# Reading the interface of a minibinder against an HPt domain

Our target is an HPt (histidine-containing phosphotransfer) domain-containing protein from Thalassotalea agarivorans.

Target sequence: MELLGNIMEKLHLDEALLEGYLSRLGKDTVVKMLDLYLNQVEQYLSDITKAATSSDNSDWTNACHKMKGAAGSVGLLKVYQLSADCEKSALSATQKAQLVEKMAEENNQAIAFFKQWLESV

Starting binder: MSKKEKLEKERAKKRRKWKKAIIEILAQFQEPDTAENFFKRVEEVLKETAGSVFPSEEEFVEYMKEVRKEAKKRIKKIRKQ

A model of the two together, with the target as the first chain:
Amino acid sequence: MELLGNIMEKLHLDEALLEGYLSRLGKDTVVKMLDLYLNQVEQYLSDITKAATSSDNSDWTNACHKMKGAAGSVGLLKVYQLSADCEKSALSATQKAQLVEKMAEENNQAIAFFKQWLESV
Amino acid sequence: MSKKEKLEKERAKKRRKWKKAIIEILAQFQEPDTAENFFKRVEEVLKETAGSVFPSEEEFVEYMKEVRKEAKKRIKKIRKQ
Repeated sequence: MELLGNIMEKLHLDEALLEGYLSRLGKDTVVKMLDLYLNQVEQYLSDITKAATSSDNSDWTNACHKMKGAAGSVGLLKVYQLSADCEKSALSATQKAQLVEKMAEENNQAIAFFKQWLESV
Repeated sequence: MSKKEKLEKERAKKRRKWKKAIIEILAQFQEPDTAENFFKRVEEVLKETAGSVFPSEEEFVEYMKEVRKEAKKRIKKIRKQ
């Protein structure tokens, strides 16, 4: 049933924000905003991965903060929230390693839902 | 009105609509880094897709400076409330 797919999409995407972008700035703009996110996100994830083994926790909080800002700007709700939780939490190195993997997984799912949403509009 | 004047009128209208929309969206973000990321993405997109809408690259740069300046004023006004 298509209803479940809509619920999962709404968990990942701030559709009100994205629909605002679409109606006010146009689809071409939204497509290119996604492209810019895709170009930057691998560096953000690389920095978070490196920070997970850093002895300086500010590397971790700074890297998570950057991912949070980027995800928020394109309405990736779950990636945003996970980045915010990672930034604010006291975490062991083992917990950070697990969250890096979860962050990459959530990012891939968010991108897939974003692309799916773009095809539907 | 000449064809040139009609075209510039359409382009100026488009620039005004974009500025209004960008400022309204920027003002909705609570976190400054989210707003900054949005602005940078929109700036890059407009540079690539709005080439003929701006008379020159220098006017595009000045336009984006004014958009950022007006957005900062609006955000400061909201946060003082």

Every structure and every effect on binding here comes from a prediction model, not a laboratory measurement.

## The binder's loop and the start of helix 2

We begin with F29S/N37T. In the binder, loop residue Phe29 rests on the target's Leu17, while Asn37, in helix 2, lies over the target's Gly69 and Ala70. The predicted outcome is a loss of binding. The model cannot place this candidate reliably. Losing the aromatic ring may remove a hydrophobic anchor, but either mutation could be responsible.

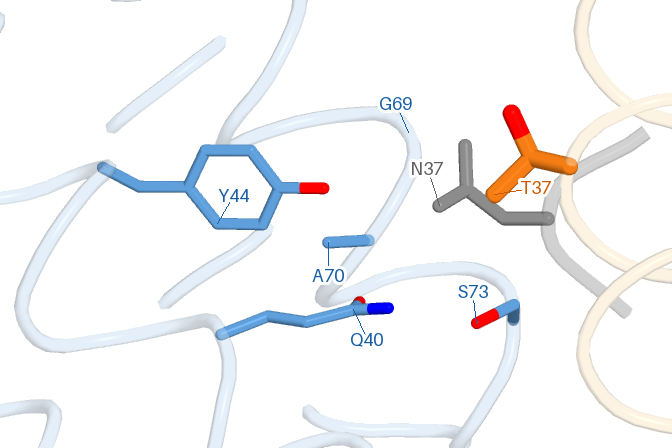
N37T, laid onto the earlier pose near the target's Gly69, Ala70 and Ser73, with the old side chain gray, the new one orange and target residues blue. These views use one predicted model apiece and draw its polar contacts as dashes; some don't hold up in repeat predictions, and the text doesn't count them.

Next is T34R, on helix 2, where threonine sits against the target's Gly72 and Ser73. The computed verdict is unfavorable. Again no dependable pose emerges. A long, charged side chain may be awkward here, at least in this parent.

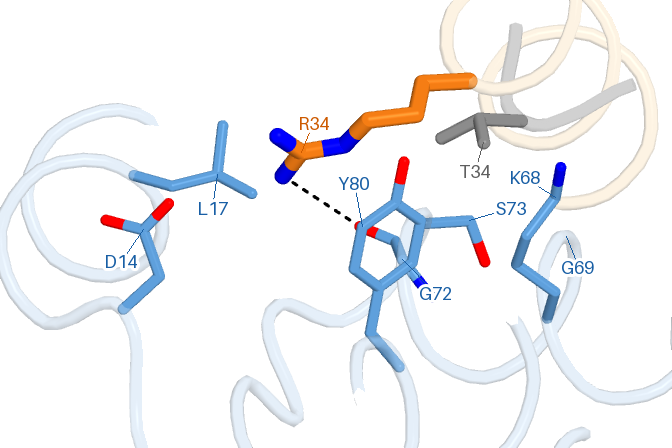
T34R with the target's Lys68, Gly69, Gly72 and Ser73.

Now take A21G/E44Y. The binder's Ala21, in helix 1, meets the target's Arg24, and Glu44, in helix 2, meets the target's Leu36. Modeling suggests a large gain in affinity, and this candidate becomes the parent. Gly21 only grazes Arg24, while Tyr44 keeps the Leu36 contact. Glycine may let helix 1 settle differently, or the ring may cover the leucine better; we cannot separate the two.

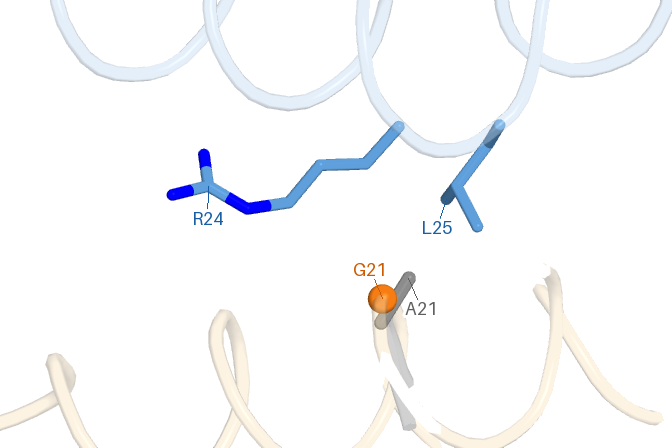
A21G beside the target's Arg24 and Leu25.

N37D changes only the binder's asparagine over the target's Gly69. The predicted result is weaker binding, so we keep the parent. Aspartate makes the same contact in nearly the same shape, which suggests that a negative charge is unwelcome so close to the target's backbone.

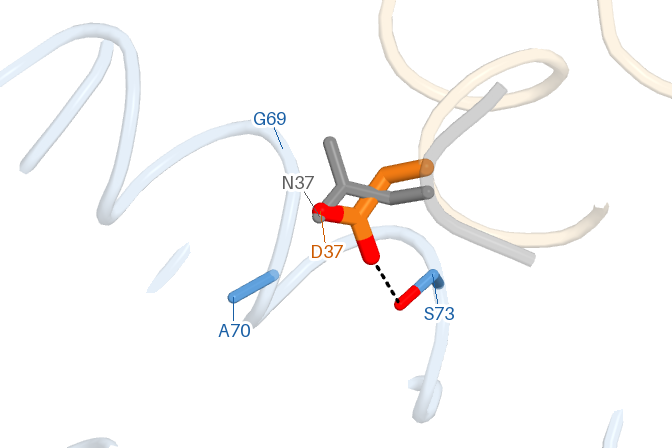
N37D near the target's Gly69, Ala70 and Ser73.

## The hydrophobic center

Consider I25V/F29W/F38M. The binder's Ile25, in helix 1, contacts the target's Tyr21, Arg24 and Leu25; Phe29 covers its Leu17; and Phe38, in helix 2, nestles among its Tyr21, Leu25 and Met33. The modeled verdict is strongly unfavorable, with no trustworthy pose. All the replacements are hydrophobic, so this patch probably cares about shape as well as greasiness.

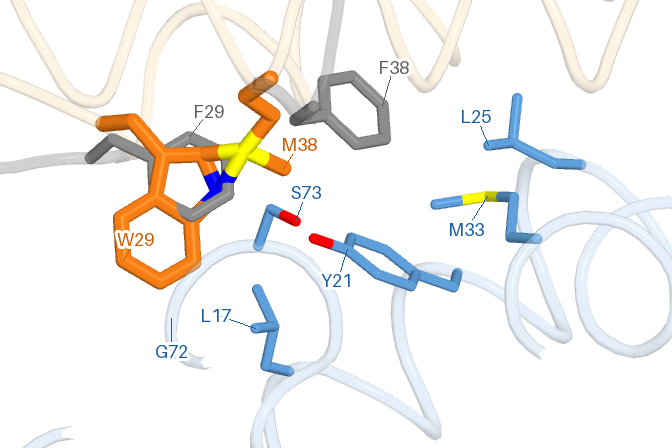
F38M and F29W, laid onto the earlier pose by the target's Leu17, Tyr21, Leu25 and Met33.

W18L replaces a helix 1 tryptophan that just brushes the target's Arg24 and Leu25. In the model, the binder loses affinity. Leucine brushes the same residues, and the binder's Val42 even gains contact with the target's Met33. The contacts do not explain the loss; perhaps the large ring supports the binder's own fold.

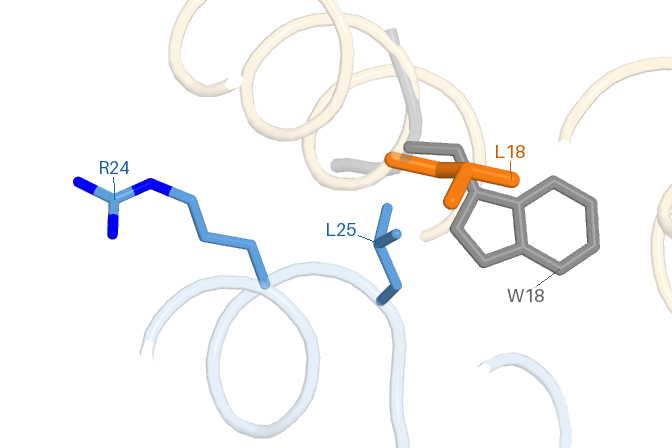
W18L near the target's Arg24 and Leu25.

Then comes R41L/Y44E/S52E. The binder's Arg41, in helix 2, lies along the target's Met33, Leu36 and Tyr37 and hydrogen-bonds to its Gln40 and Ser73. Binder Tyr44 touches that same Leu36, and loop residue Ser52 has no lasting partner. The predicted outcome is a gain in binding, and we carry all three mutations forward.

Leu41 gives up the hydrogen bonds and Tyr37 but keeps Met33 and Leu36. The restored Glu44 still meets Leu36, and Glu52 stays free. Plausibly, leucine suits this oily surface by sparing the cost of burying a charge, though its effect is not isolated.

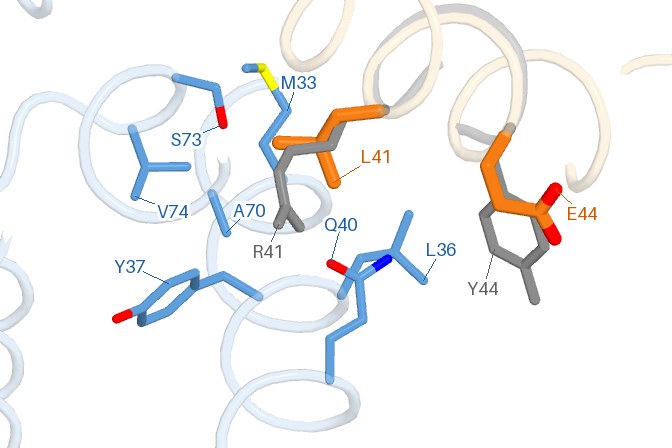
R41L and Y44E with the target's Met33, Leu36, Tyr37, Gln40 and Ser73.

V42A trims a helix 2 valine in light contact with the target's Leu25 and Thr29. The computed verdict goes against it. Alanine no longer reaches the target consistently, so even this marginal valine may help fill the edge of the core.

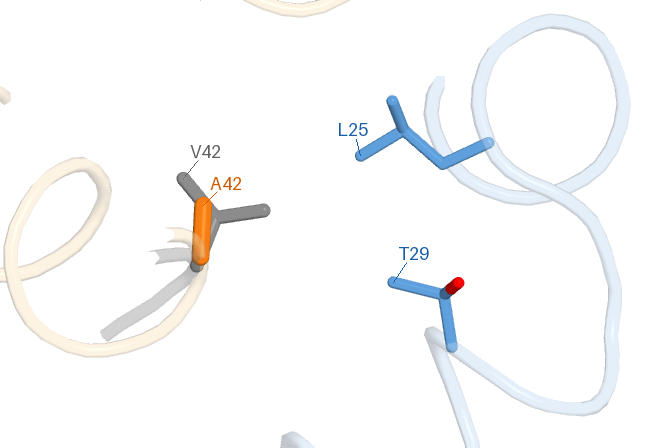
V42A near the target's Leu25 and Thr29.

With F38P/L41K we change the binder's phenylalanine on the target's Tyr21, Leu25 and Met33, and its leucine on the target's Met33 and Leu36. Modeling suggests that affinity falls sharply, and the pose becomes uncertain. Proline removes the ring and tends to break helices, while lysine brings charge to a nonpolar surface. Either could do the damage.

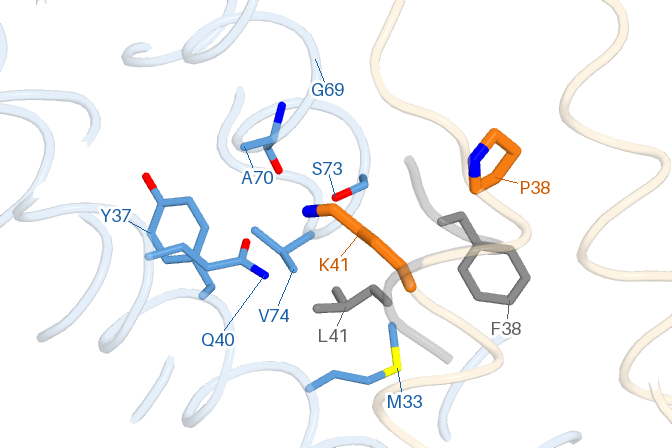
L41K and F38P, laid onto the earlier pose by the target's Met33, Tyr37 and Ser73.

I25M/L41I/T49S looks more conservative. The binder's Ile25 sits on the target's Tyr21, Arg24 and Leu25, Leu41 on its Met33 and Leu36, and Thr49, in helix 2, skims its Lys32. The predicted outcome is a large loss of binding.

Met25 trades Leu25 for the target's Gly20, Ile41 lets go of Leu36, and the binder's Val45 loses Met33. Ser49 does hydrogen-bond to Lys32, but that apparently cannot repay the looser hydrophobic packing.

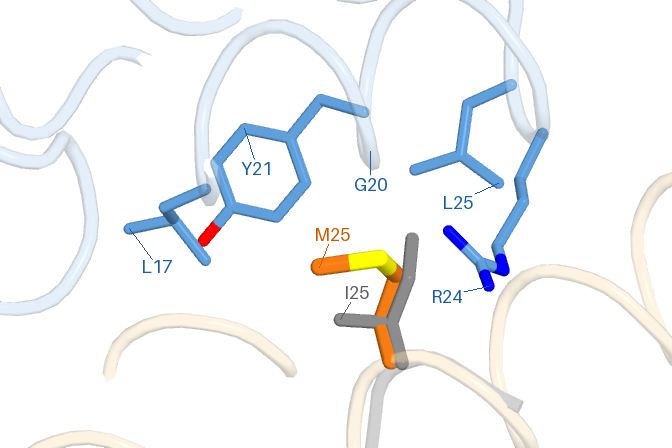
I25M among the target's Gly20, Tyr21, Arg24 and Leu25.

N37Y/F38H/E44D runs along helix 2, where Asn37 meets the target's Gly69, Phe38 its Tyr21, Leu25 and Met33, and Glu44 its Leu36. The modeled verdict is heavily unfavorable.

Tyr37 spreads onto the target's His65 and Lys66, and Asp44 hardly reaches Leu36. His38 leaves the hydrophobic cluster for the target's Ser73 and a hydrogen bond to its Gly72 backbone. The binder's Asp33 swaps its hydrogen bond to His65 for a salt bridge with the target's Lys68. Several contacts are new, but the vacated cluster likely matters more.

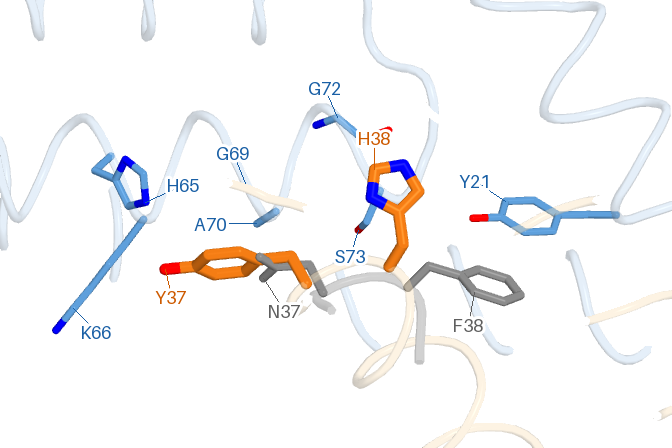
F38H and N37Y with the target's Tyr21, His65, Lys66, Gly69, Gly72 and Ser73.

## The polar rim

Turn to E24Y/Q28W/T49R. On helix 1, the binder's Glu24 forms a salt bridge with the target's Arg24, which Gln28 also grazes; Thr49 skims the target's Lys32. The binder is predicted to lose much of its affinity, and it finds no reliable pose. Removing the salt bridge, adding bulky rings and putting arginine near a lysine could each contribute.

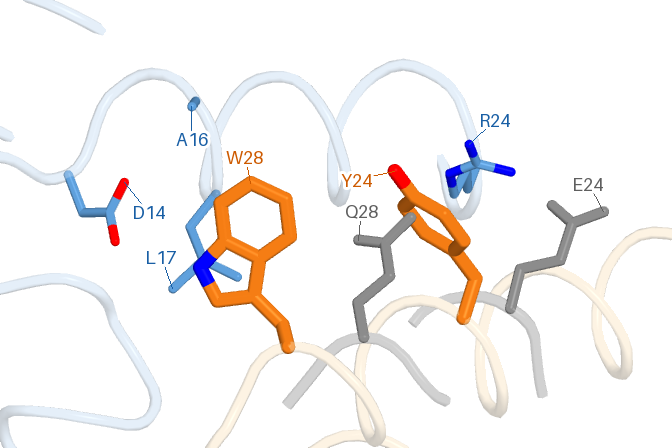
Q28W and E24Y with the target's Asp14, Leu17 and Arg24.

In G21E/Q30K/N37S, the binder's Gly21 starts in faint contact with the target's Arg24 and Leu25, loop residue Gln30 has no steady partner, and Asn37 covers the target's Gly69. The computed outcome is no real change in binding, and the parent stays.

Glu21 forms a salt bridge with Arg24, Ser37 hydrogen-bonds to the Gly69 backbone, and Lys30 remains free. Meanwhile the binder's Val45 loses the target's Thr29. Gains and losses may cancel, but these positions seem able to accept such polar residues.

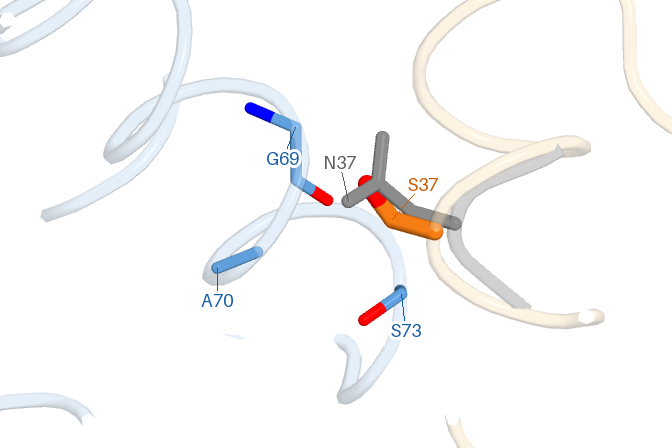
N37S by the target's Gly69, Ala70 and Ser73.

E48L replaces a helix 2 glutamate that, in this parent, only skirts the target's Leu36. The predicted verdict is neutral, and we leave the mutation behind. Leucine makes no persistent contact, so this position probably contributes little.

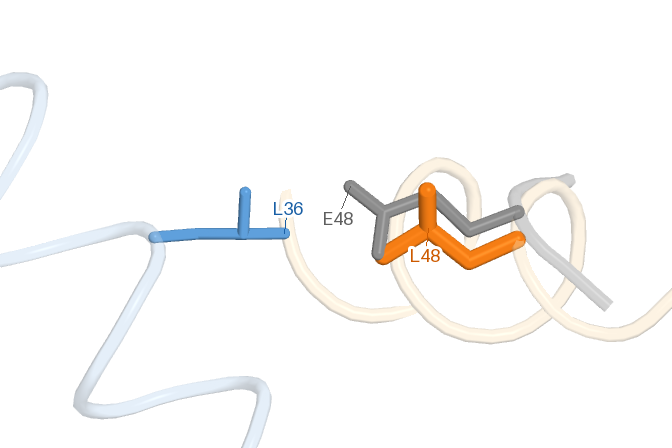
E48L near the target's Leu36.

Next we have F29D/N37I/E48N. The binder's Phe29 rests on the target's Leu17 and Tyr21, Asn37 on its Gly69, and Glu48 lies at the fringe of its Leu36. Modeling suggests a steep drop in affinity.

The pose shifts. Asp29 disengages, Ile37 only brushes the target around Gly69, and Asn48 grazes the target's Lys32. The binder's Asp33 loses its hydrogen bond to His65, and Phe38 loses the target's Leu25. Exchanging an aromatic anchor for a charge is a likely cause, though isoleucine may share the blame.

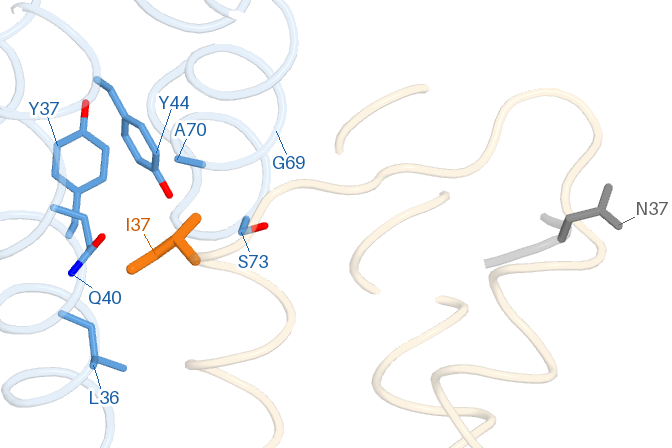
N37I near the target's Tyr44, Gly69, Ala70 and Ser73, with the old binder laid onto the new pose.

G21I/E31K alters two light contacts, the binder's Gly21 with the target's Arg24 and Leu25, and loop residue Glu31 with the target's Tyr80. The predicted outcome is a major loss of binding, without a credible pose. Since position 21 accepted glutamate, size alone is a poor explanation. Isoleucine's branching may crowd the site, or lysine may repel the target's Lys68, which Glu31 paired with in the starting design.

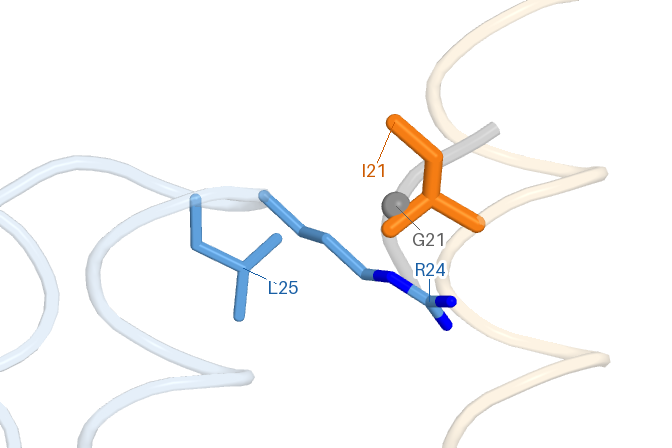
G21I beside the target's Arg24 and Leu25.

## The facing surfaces of the two helices

L41F/V45L enlarges two helix 2 residues. Leu41 contacts the target's Met33 and Leu36, while Val45 contacts those along with the target's Thr29 and Lys32. The computed verdict is strongly against the pair. Phe41 reaches the target's Tyr37 and Val74 but leaves Met33, and Leu45 loses Thr29. A rigid ring and a longer neighbor probably upset a snug fit.

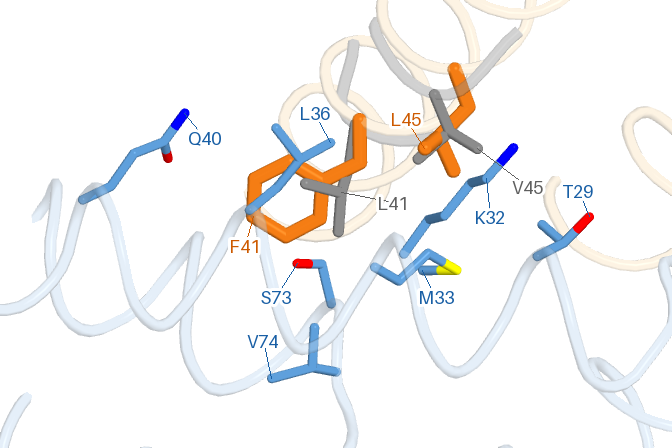
L41F and V45L with the target's Thr29, Lys32, Met33, Leu36 and Val74.

Now I25L/T34R changes the binder's isoleucine on the target's Tyr21, Arg24 and Leu25, and its threonine on the target's Gly72. In the model, the binder retains its affinity, so the parent stands.

Leu25 keeps isoleucine's partners and adds the target's Gly20, while Arg34 hydrogen-bonds to the Gly72 backbone. The binder's Leu41 gains the target's Ser73, but Asp33 loses its bond to His65. T34R alone was predicted to hurt earlier, so its cost seems to depend on the parent or on the accompanying leucine.

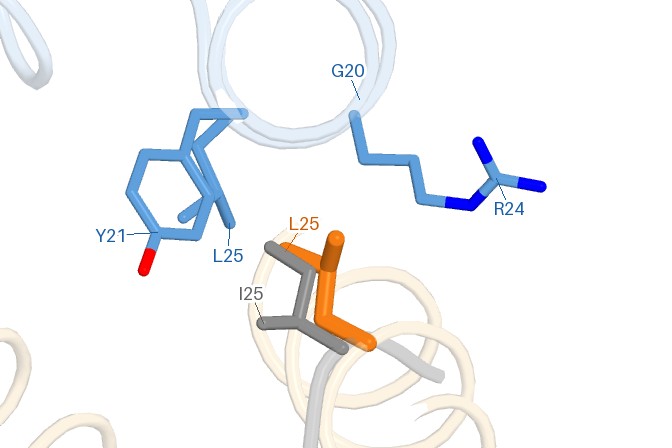
I25L among the target's Gly20, Tyr21, Arg24 and Leu25.

Q28D replaces the helix 1 glutamine that grazes the target's Arg24. The predicted outcome is a gain in binding, and this candidate becomes the parent. Asp28 forms a salt bridge with Arg24, joining the binder's Glu24, and the binder's Trp18 gains a hydrogen bond to the backbone of the target's Leu25. This mutation stands alone, so it earns the credit, most likely through charge pairing.

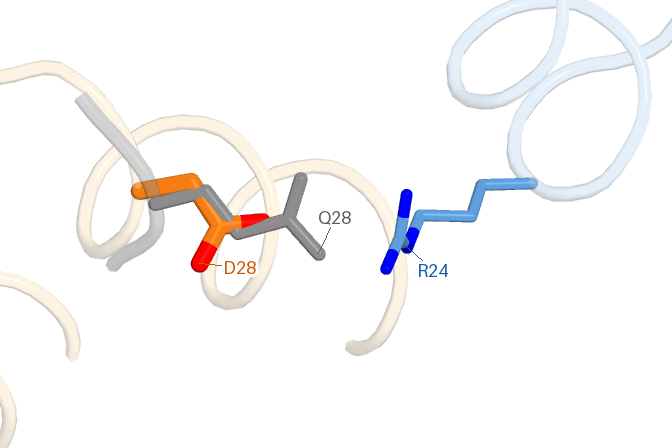
Q28D beside the target's Arg24.

## The interface as a whole

That candidate is our best overall. It differs from the start by A21G/Q28D/R41L/S52E, has a confidently modeled interface, and is predicted to bind far better.

Final binder: MSKKEKLEKERAKKRRKWKKGIIEILADFQEPDTAENFFKLVEEVLKETAGEVFPSEEEFVEYMKEVRKEAKKRIKKIRKQ

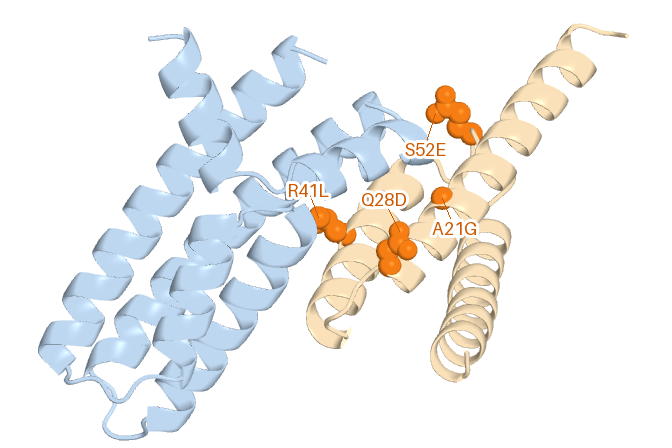
The final complex, with the target pale blue, the binder pale orange and the side chains that differ from the start as orange spheres.

So what does this target want? The predictions favor a closely fitted hydrophobic center. That means the binder's Phe38 on the target's Tyr21, Leu25 and Met33, with isoleucine, or perhaps leucine, at binder position 25, and Phe29 on the target's Leu17. Leu41 and Val45 cover the target's Met33 and Leu36. Most of this evidence comes from combined mutations, whereas single mutations support keeping Trp18 and Val42.

At the rim, the predictions favor acidic residues at binder positions 24 and 28, facing the target's Arg24, and a small, neutral, polar residue at position 37, over the target's Gly69. The binder's Asp33 and Thr34 complete that edge against the target's His65 and Gly72, while binder positions 30, 44 and 48 appear more forgiving.

The predictions argue against polar or helix-breaking residues in the center, extra bulk at binder positions 41 and 45 together, and aspartate at 37. Above all, they discourage trading well-fitted hydrophobic contacts for a new hydrogen bond.